Mutations in a minibinder against a Catalinimonas DUF6789 family protein

The surface covered by the binder ran from a largely hydrophobic stretch of helices to a patch rich in lysine and arginine, with exposed aromatic side chains between them. It belonged to a DUF6789 family protein from Catalinimonas, of which the sequence here may be a single domain.

Target: MMEKSLFKKIVYPALSATSTMTMFSYAVSYLVNDQFKEPKLLSSLFLSPGRQKANEPPVGGFLLHYLVGMIFATVYQLFWKHIFRFPKWKDGIIYGTVCGLIGMLTWKLTFTLHKSPPDIKLKSYLFHLLIAHLIFGVTLTWTERKLGRKS

Starting binder, 91 residues: MSESEEERLLKALELYALAEAEGVEDPEVYEAILSYYYDGDMEAYKALLDYLGDLGDDMDIMDKFMSGFIKGLIKILYKKLKKEDKKEEKE

Folding the sequences together gives this model.
Amino acid sequence: MMEKSLFKKIVYPALSATSTMTMFSYAVSYLVNDQFKEPKLLSSLFLSPGRQKANEPPVGGFLLHYLVGMIFATVYQLFWKHIFRFPKWKDGIIYGTVCGLIGMLTWKLTFTLHKSPPDIKLKSYLFHLLIAHLIFGVTLTWTERKLGRKS
Amino acid sequence: MSESEEERLLKALELYALAEAEGVEDPEVYEAILSYYYDGDMEAYKALLDYLGDLGDDMDIMDKFMSGFIKGLIKILYKKLKKEDKKEEKE
């Protein structure tokens, strides 16, 4: 019972929300021909500098990206829902905005403190991050509520 | 004295009926209904009624929007993969 609730409240929503935001980032990257792919940047900054070649999968970056998604989903359950007991999709937008502002700050600090950050359009990347986290927050709320109901 | 025990029982049963009608399986919802009944917290009753009262309509809106959005993302990504495959075939 508790393990099934953990998967329905945290694990599946985190996987769904992170996957949807990542698909958005990849789609935007292709549409505007810029580097907005979080997993590739994470691999480049933290795991293997120079490993991020055009056709090489950023496996470490994907794992780290989903771990961060799990953390945000856990914070959502332990703190956000404790304050806003039965959140609706609009509260998912608000949580996504909070996560996005945290993400923008964290990524800006990472690029500032890193010795050899990738050469990208950082302002555009950070703006896209805000939108991507809005998508994360809405998807998180939608998936959890959907899994809490009979199909 | 804002509620009698009978009034609180009837309101708790109303919340339960709404949850069952909406197919709610989340035990936190049913635990909150019981907490309202035992503690008599009118703010909890209002929050549960608001959540359960439009849950079906709210989920319908979200299902349509999210399905369309994700389908759009998949279409963009598939179209780009197909374009890259054709480029590699010509090289």

The binder's long third helix lay along the target from K88 and W89, past W142, to M23 and Y30. Its first two helices and the loop joining them met target K9, F86 and G148 through K150. Every structure and outcome here came from prediction, and none from a laboratory measurement. Each mutant of the binder was compared with the baseline, the best design up to that point.

In the first mutant, M59D+L77I, both mutations fell in the third helix. M59 had rested against target R145, K146 and R149, and L77 against M23, Y26 and A27. The pair was computed to be unfavorable. I77 kept the leucine's partners and added Y30. D59 formed salt bridges with R145 and R149 but no longer packed on K146 or R149, and binder D58 lost its own bridge to R145. The new acid may have competed with its neighbor while giving up useful nonpolar contact.

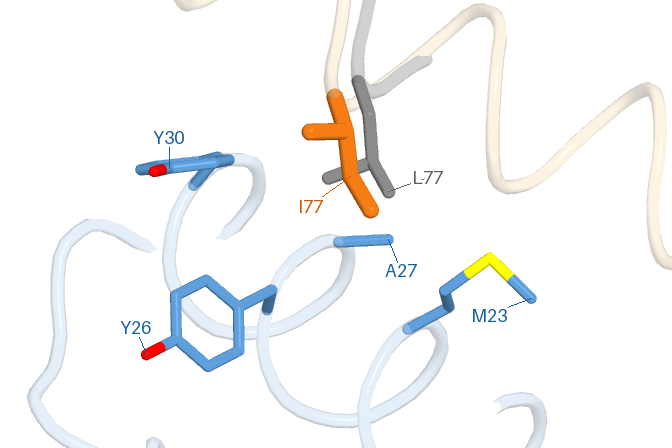
L77I beside target M23, Y26, A27 and Y30, with the old side chain in gray, the new one in orange and target residues in blue. In every panel, a dashed line is a polar contact in that particular model; the text counts only contacts that most of the models share.

E22R+F69D altered both ends of the interface. E22, in the first helix, had held target R149 through a salt bridge and a backbone hydrogen bond, while F69, in the third, had covered T20 and I135. The computed effect was strongly unfavorable, and the binder could not be placed reliably. Either mutation was a plausible cause, since one set a positive charge against an arginine and the other brought a carboxylate to a largely nonpolar surface.

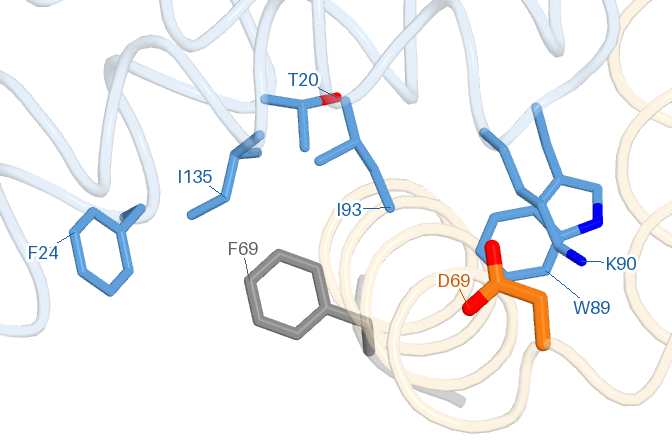
F69D, laid onto the earlier design's pose, with target T20, F24, W89, I93 and I135 among the residues drawn.

M62Q+M66L replaced methionines a turn apart in the third helix, where M62 had contacted target W89 and M66 had contacted T139 and W142. This too was computed to be highly unfavorable. No dependable complex emerged. Methionine is flexible and fits well against aromatic rings, and a polar amide or a branched leucine may have matched this surface less closely.

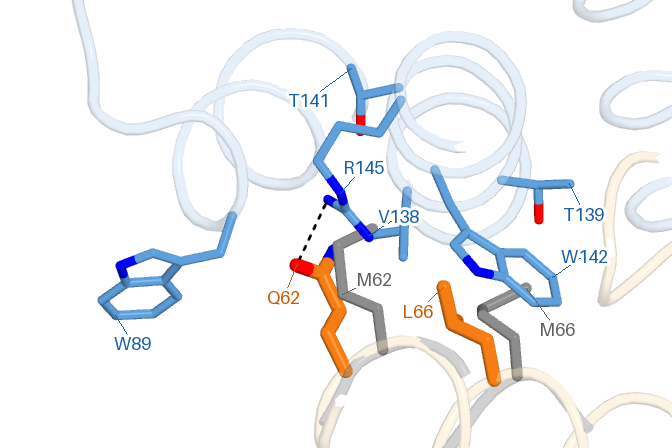
M62Q and M66L near target W89, T139 and W142.

M62F+K80I put an aromatic ring at the position touching target W89 and removed the lysine that lay against Y30, farther along the same helix. The prediction was sharply unfavorable and left the binding mode uncertain. Phenylalanine may have been too rigid for the site, or isoleucine too short to lie along the tyrosine.

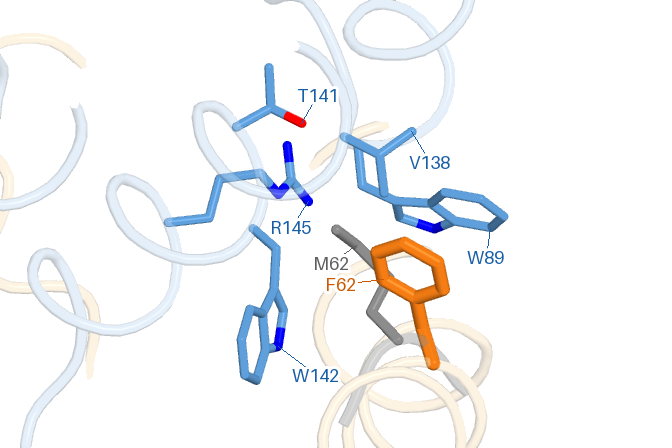
M62F among target W89, V138, T141, W142 and R145.

E22W+E25I exchanged acids for hydrophobic residues. E22 had paired with target R149, and E25, in the following loop, had bridged to K8, packed on K150 and bonded backbone to backbone with G148. The mutant was computed to be very unfavorable, with no trustworthy arrangement of the chains. Removing negative charge probably suited this basic patch poorly.

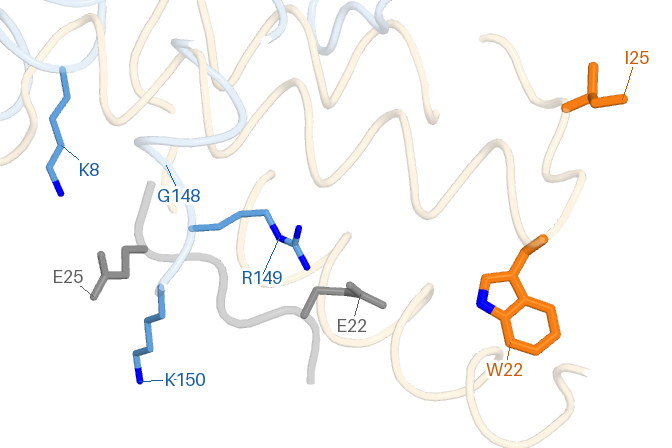
E25I and E22W, laid onto the earlier design's pose, near target K8, G148, R149 and K150.

E25D+L55Q shortened that loop acid and made a third-helix leucine, previously against target R149, polar. A large unfavorable effect was computed. D25 retained the contacts with K8, G148 and K150, whereas Q55 had no lasting partner. Binder D50 also lost its backbone hydrogen bond to K88, and D58 its bonds to W89 and R145. The losses pointed toward position 55, where nonpolar contact with arginine may have steadied the helix.

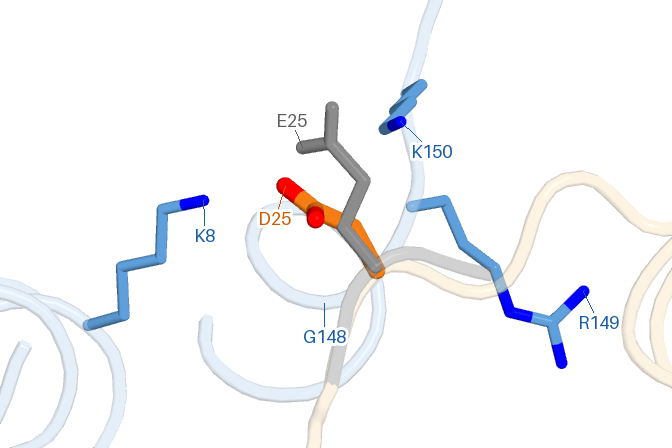
E25D beside target K8, G148, R149 and K150.

With E22A+K80Y, the glutamate paired with target R149 was cut back to a methyl group, and the lysine on Y30 became aromatic. The result was computed to be strongly unfavorable. No reliable pose was found to show whether the tyrosines could stack. Alanine could not form the salt bridge, but both positions had appeared in earlier unfavorable pairs, so the cause remained open.

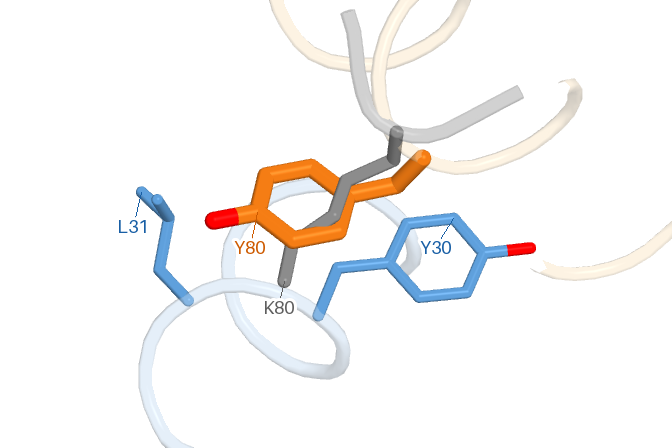
K80Y next to target Y30 and L31.

M59P+L77F revisited the methionine on target R145, K146 and R149 and the leucine on M23, Y26 and A27. It proved markedly unfavorable in the computation, and the binder's position was unresolved. Proline lacks the amide hydrogen a helix needs and probably disturbed this one, although phenylalanine may also have crowded its site.

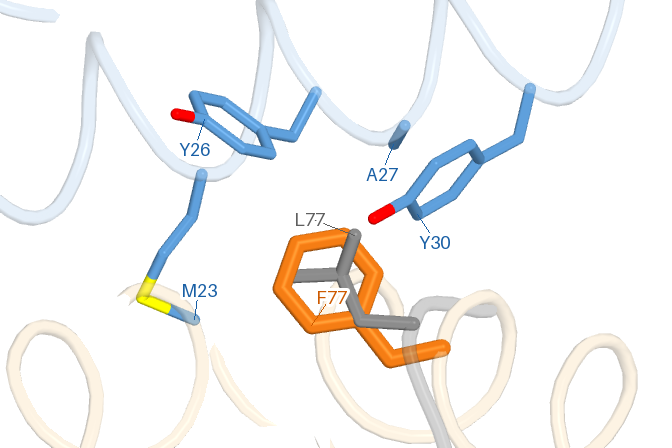
L77F with target M23, Y26, A27 and Y30.

E28W+L55D removed a second-helix acid that had bridged to target K9 and K81, and put an acid in place of the leucine on R149. The combination was computed to be unfavorable. W28 packed on target F86 and P87, but D55 found no stable partner despite the nearby arginines. Binder D26 took up a bridge to K81 and other hydrogen bonds appeared, while E22 and G23 lost backbone bonds to R149 and K150, and E25 its bridge to K8. The new contacts apparently did not make up for the old.

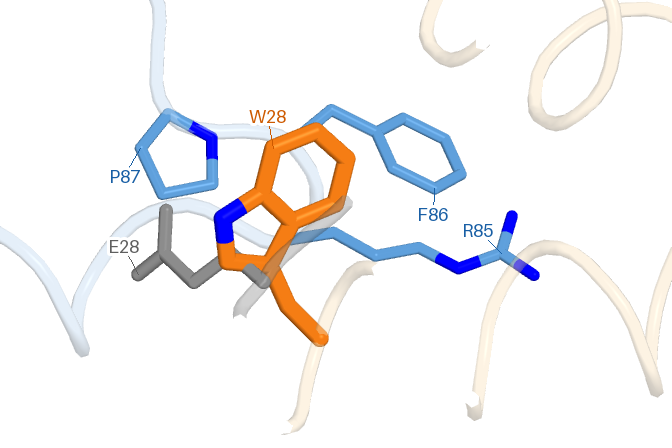
E28W near target R85, F86 and P87, with the old binder laid onto the new pose.

Y51A+I70L involved two third-helix residues: Y51 had rested on target F86, and I70 had only grazed T20, M23 and W142. The computed outcome was heavily unfavorable and gave no credible pose. Loss of the aromatic contact with F86 seemed the likelier reason, though leucine was not tested alone.

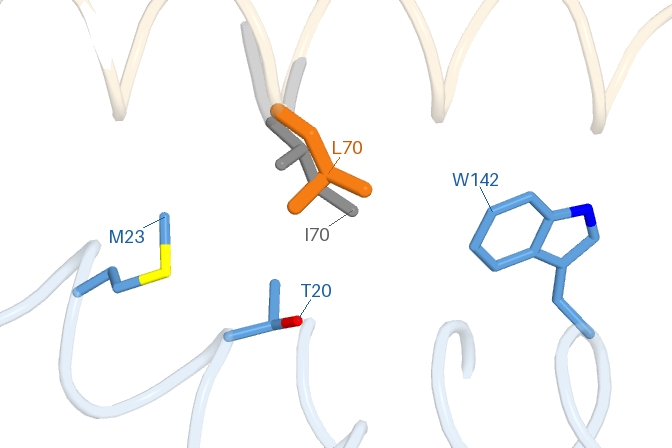
I70L near target T20, M23 and W142.

L55Y+I70T placed a ring at the position contacting target R149 and a smaller, polar residue at the one skimming T20, M23 and W142. This mutant was computed to be favorable, and both mutations entered the baseline. Y55 lay against R145 as well as R149, while T70 just brushed M23. Binder Y51 gained a hydrogen bond to R145 and M62 reached V138. On the other side, E25 lost its bridge to K8, M59 left R149, and E28 came close to the similarly charged E144. A broad ring can pack along arginine side chains, which may explain why tyrosine kept contact where glutamine and aspartate had not, but the share due to I70T was unknown.

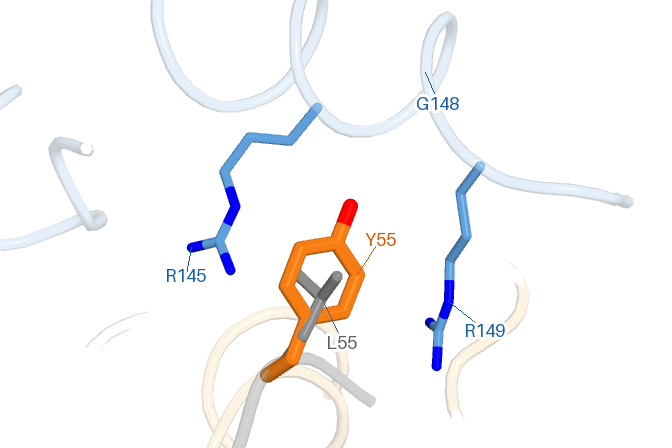
L55Y with target R145, G148 and R149.

I61F+E91N changed a third-helix isoleucine and the binder's terminal residue, neither of which had a persistent target contact. The computation returned a favorable effect, and the baseline, already carrying L55Y+I70T, took on both. F61 packed against target W89, while N91 stayed free and binder M62 lost its contact with V138. The added aromatic contact at the edge of the interface was the likelier source of the gain.

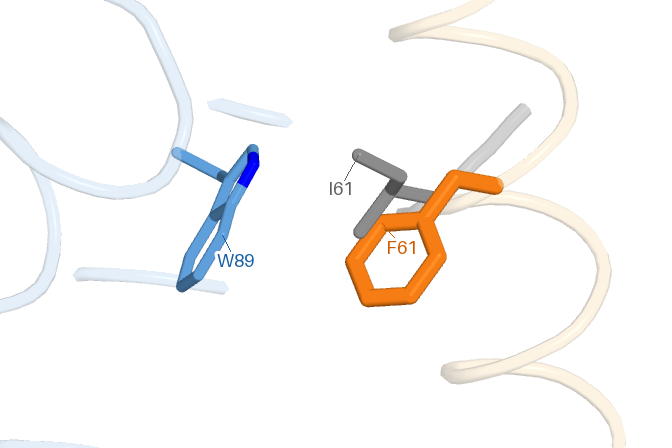
I61F beside target W89.

E22Q+L48P neutralized the acid paired with target R149 and introduced proline where a third-helix leucine had contacted F86. It was computed to be strongly unfavorable. The binder shifted, Q22 made only a glancing contact with K146, and P48 had no consistent partner. Binder D26 lost its backbone bond to G148, and any relief from D26 and E28 moving away from target E144 was evidently insufficient. The missing charge and the helix-disrupting proline could each have contributed.

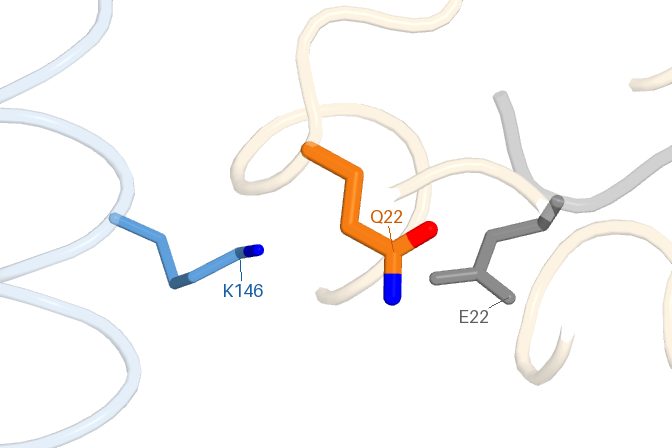
E22Q near target K146, with the old binder laid onto the new pose.

V24I+K82G enlarged a loop valine that lightly touched target G148 and removed a third-helix lysine with no regular partner. The mutant was computed to be essentially neutral and was not retained. I24 brushed both G148 and R149, G82 remained without contact, and binder Y51 stopped packing on K88. Both positions appeared peripheral.

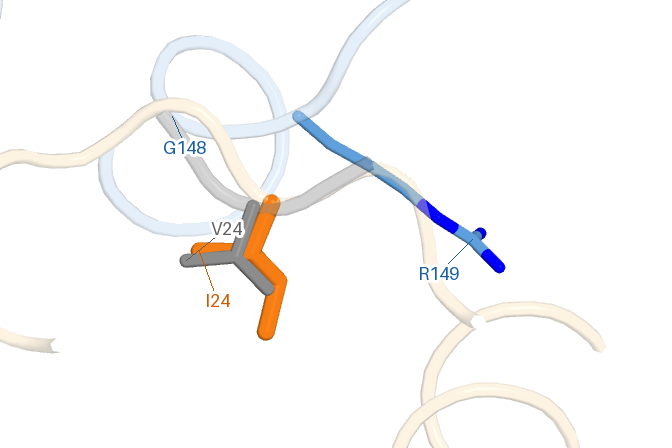
V24I next to target G148 and R149.

E22K+T70I reversed the charge facing target R149 and restored isoleucine where threonine had grazed T20 and M23. The effect was computed to be severely unfavorable, with no well-defined complex. Because isoleucine had been compatible with the starting pose, repulsion between the new lysine and the basic patch was the more probable explanation.

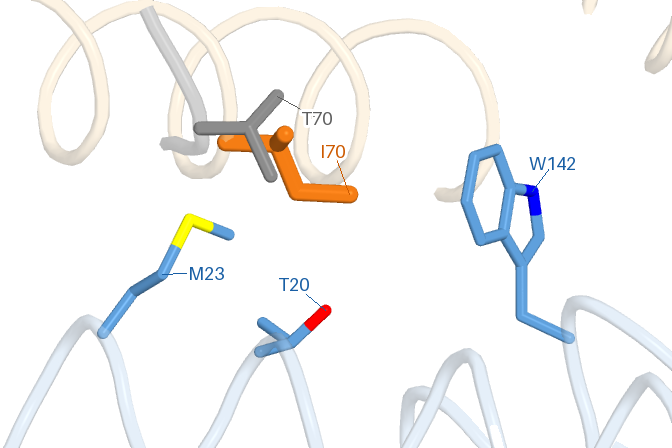
T70I near target T20, M23 and W142.

M62I+M66L returned to the methionines, which in this baseline contacted target W89 and W142 (M62) and T139 and W142 (M66). Again the computed result was strongly unfavorable. I62 still touched both tryptophans, but L66 lost T139, and binder F69 lost T20. These modest changes did not fully explain so large an effect, though they were consistent with a preference for flexible, unbranched chains here.

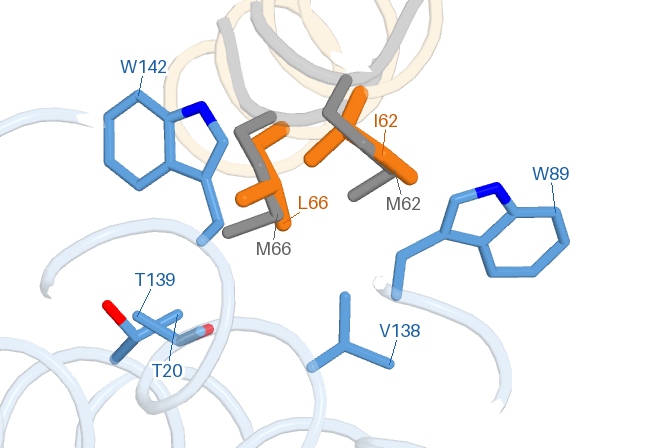
M62I and M66L with target T20, W89, V138, T139 and W142.

L48A+L73F shrank the leucine on target F86 and enlarged the one on M23 and F24, both in the third helix. The pair was computed to be highly unfavorable, and no reliable placement resulted. Alanine may have left a gap beside F86, or phenylalanine may have overfilled its site.

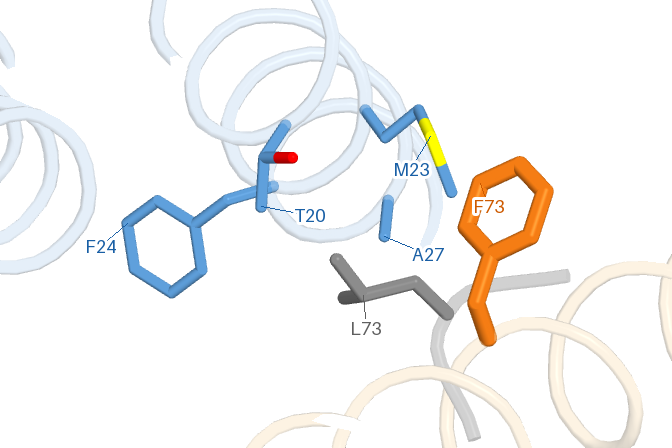
L73F among target T20, M23, F24 and A27.

The best design overall carried L55Y+I61F+I70T+E91N. It was computed to be far more favorable than the start, with a confidently predicted interface in which Y55 also hydrogen bonded to the backbone of target R145.

Final binder: MSESEEERLLKALELYALAEAEGVEDPEVYEAILSYYYDGDMEAYKALLDYLGDYGDDMDFMDKFMSGFTKGLIKILYKKLKKEDKKEEKN

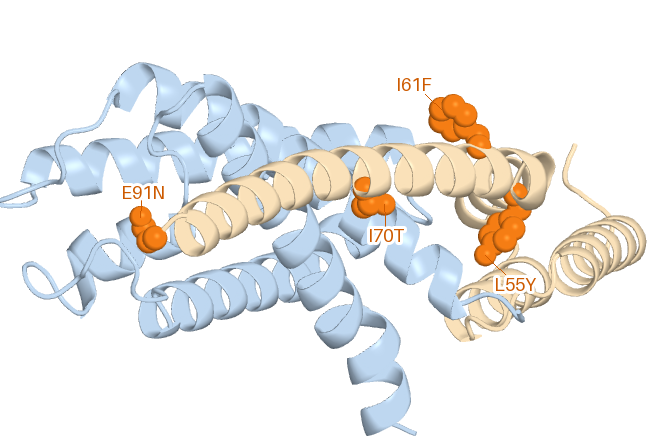
The whole final complex, with the target in pale blue, the binder in pale orange and side chains that differ from the start as orange spheres.

Since every mutant combined two mutations, preferences at single positions remained inferences. At the target's basic patch, the predictions favored binder E22 against R149, whose every replacement came in a strongly unfavorable mutant, together with acids at 26 and 28 for K9 and K81, at 50 and 54 for K88, at 58 for R145 and at 63 for K146. They also favored nonpolar surface against the arginines, supplied by binder Y55 and M59. Target F86 was best served by binder L48 and Y51, and target W89 and W142 by F61 and the flexible M62 and M66. Toward the far end, binder F69, L73, I76, L77 and K80 covered the surface from target T20 and I135 to Y30 and L31. The predictions argued against removing or reversing the charge at 22, putting aspartate or glutamine at 55, placing aspartate at 59 or 69, introducing proline into the long helix, and changing the size or branching of its closely packed hydrophobic residues.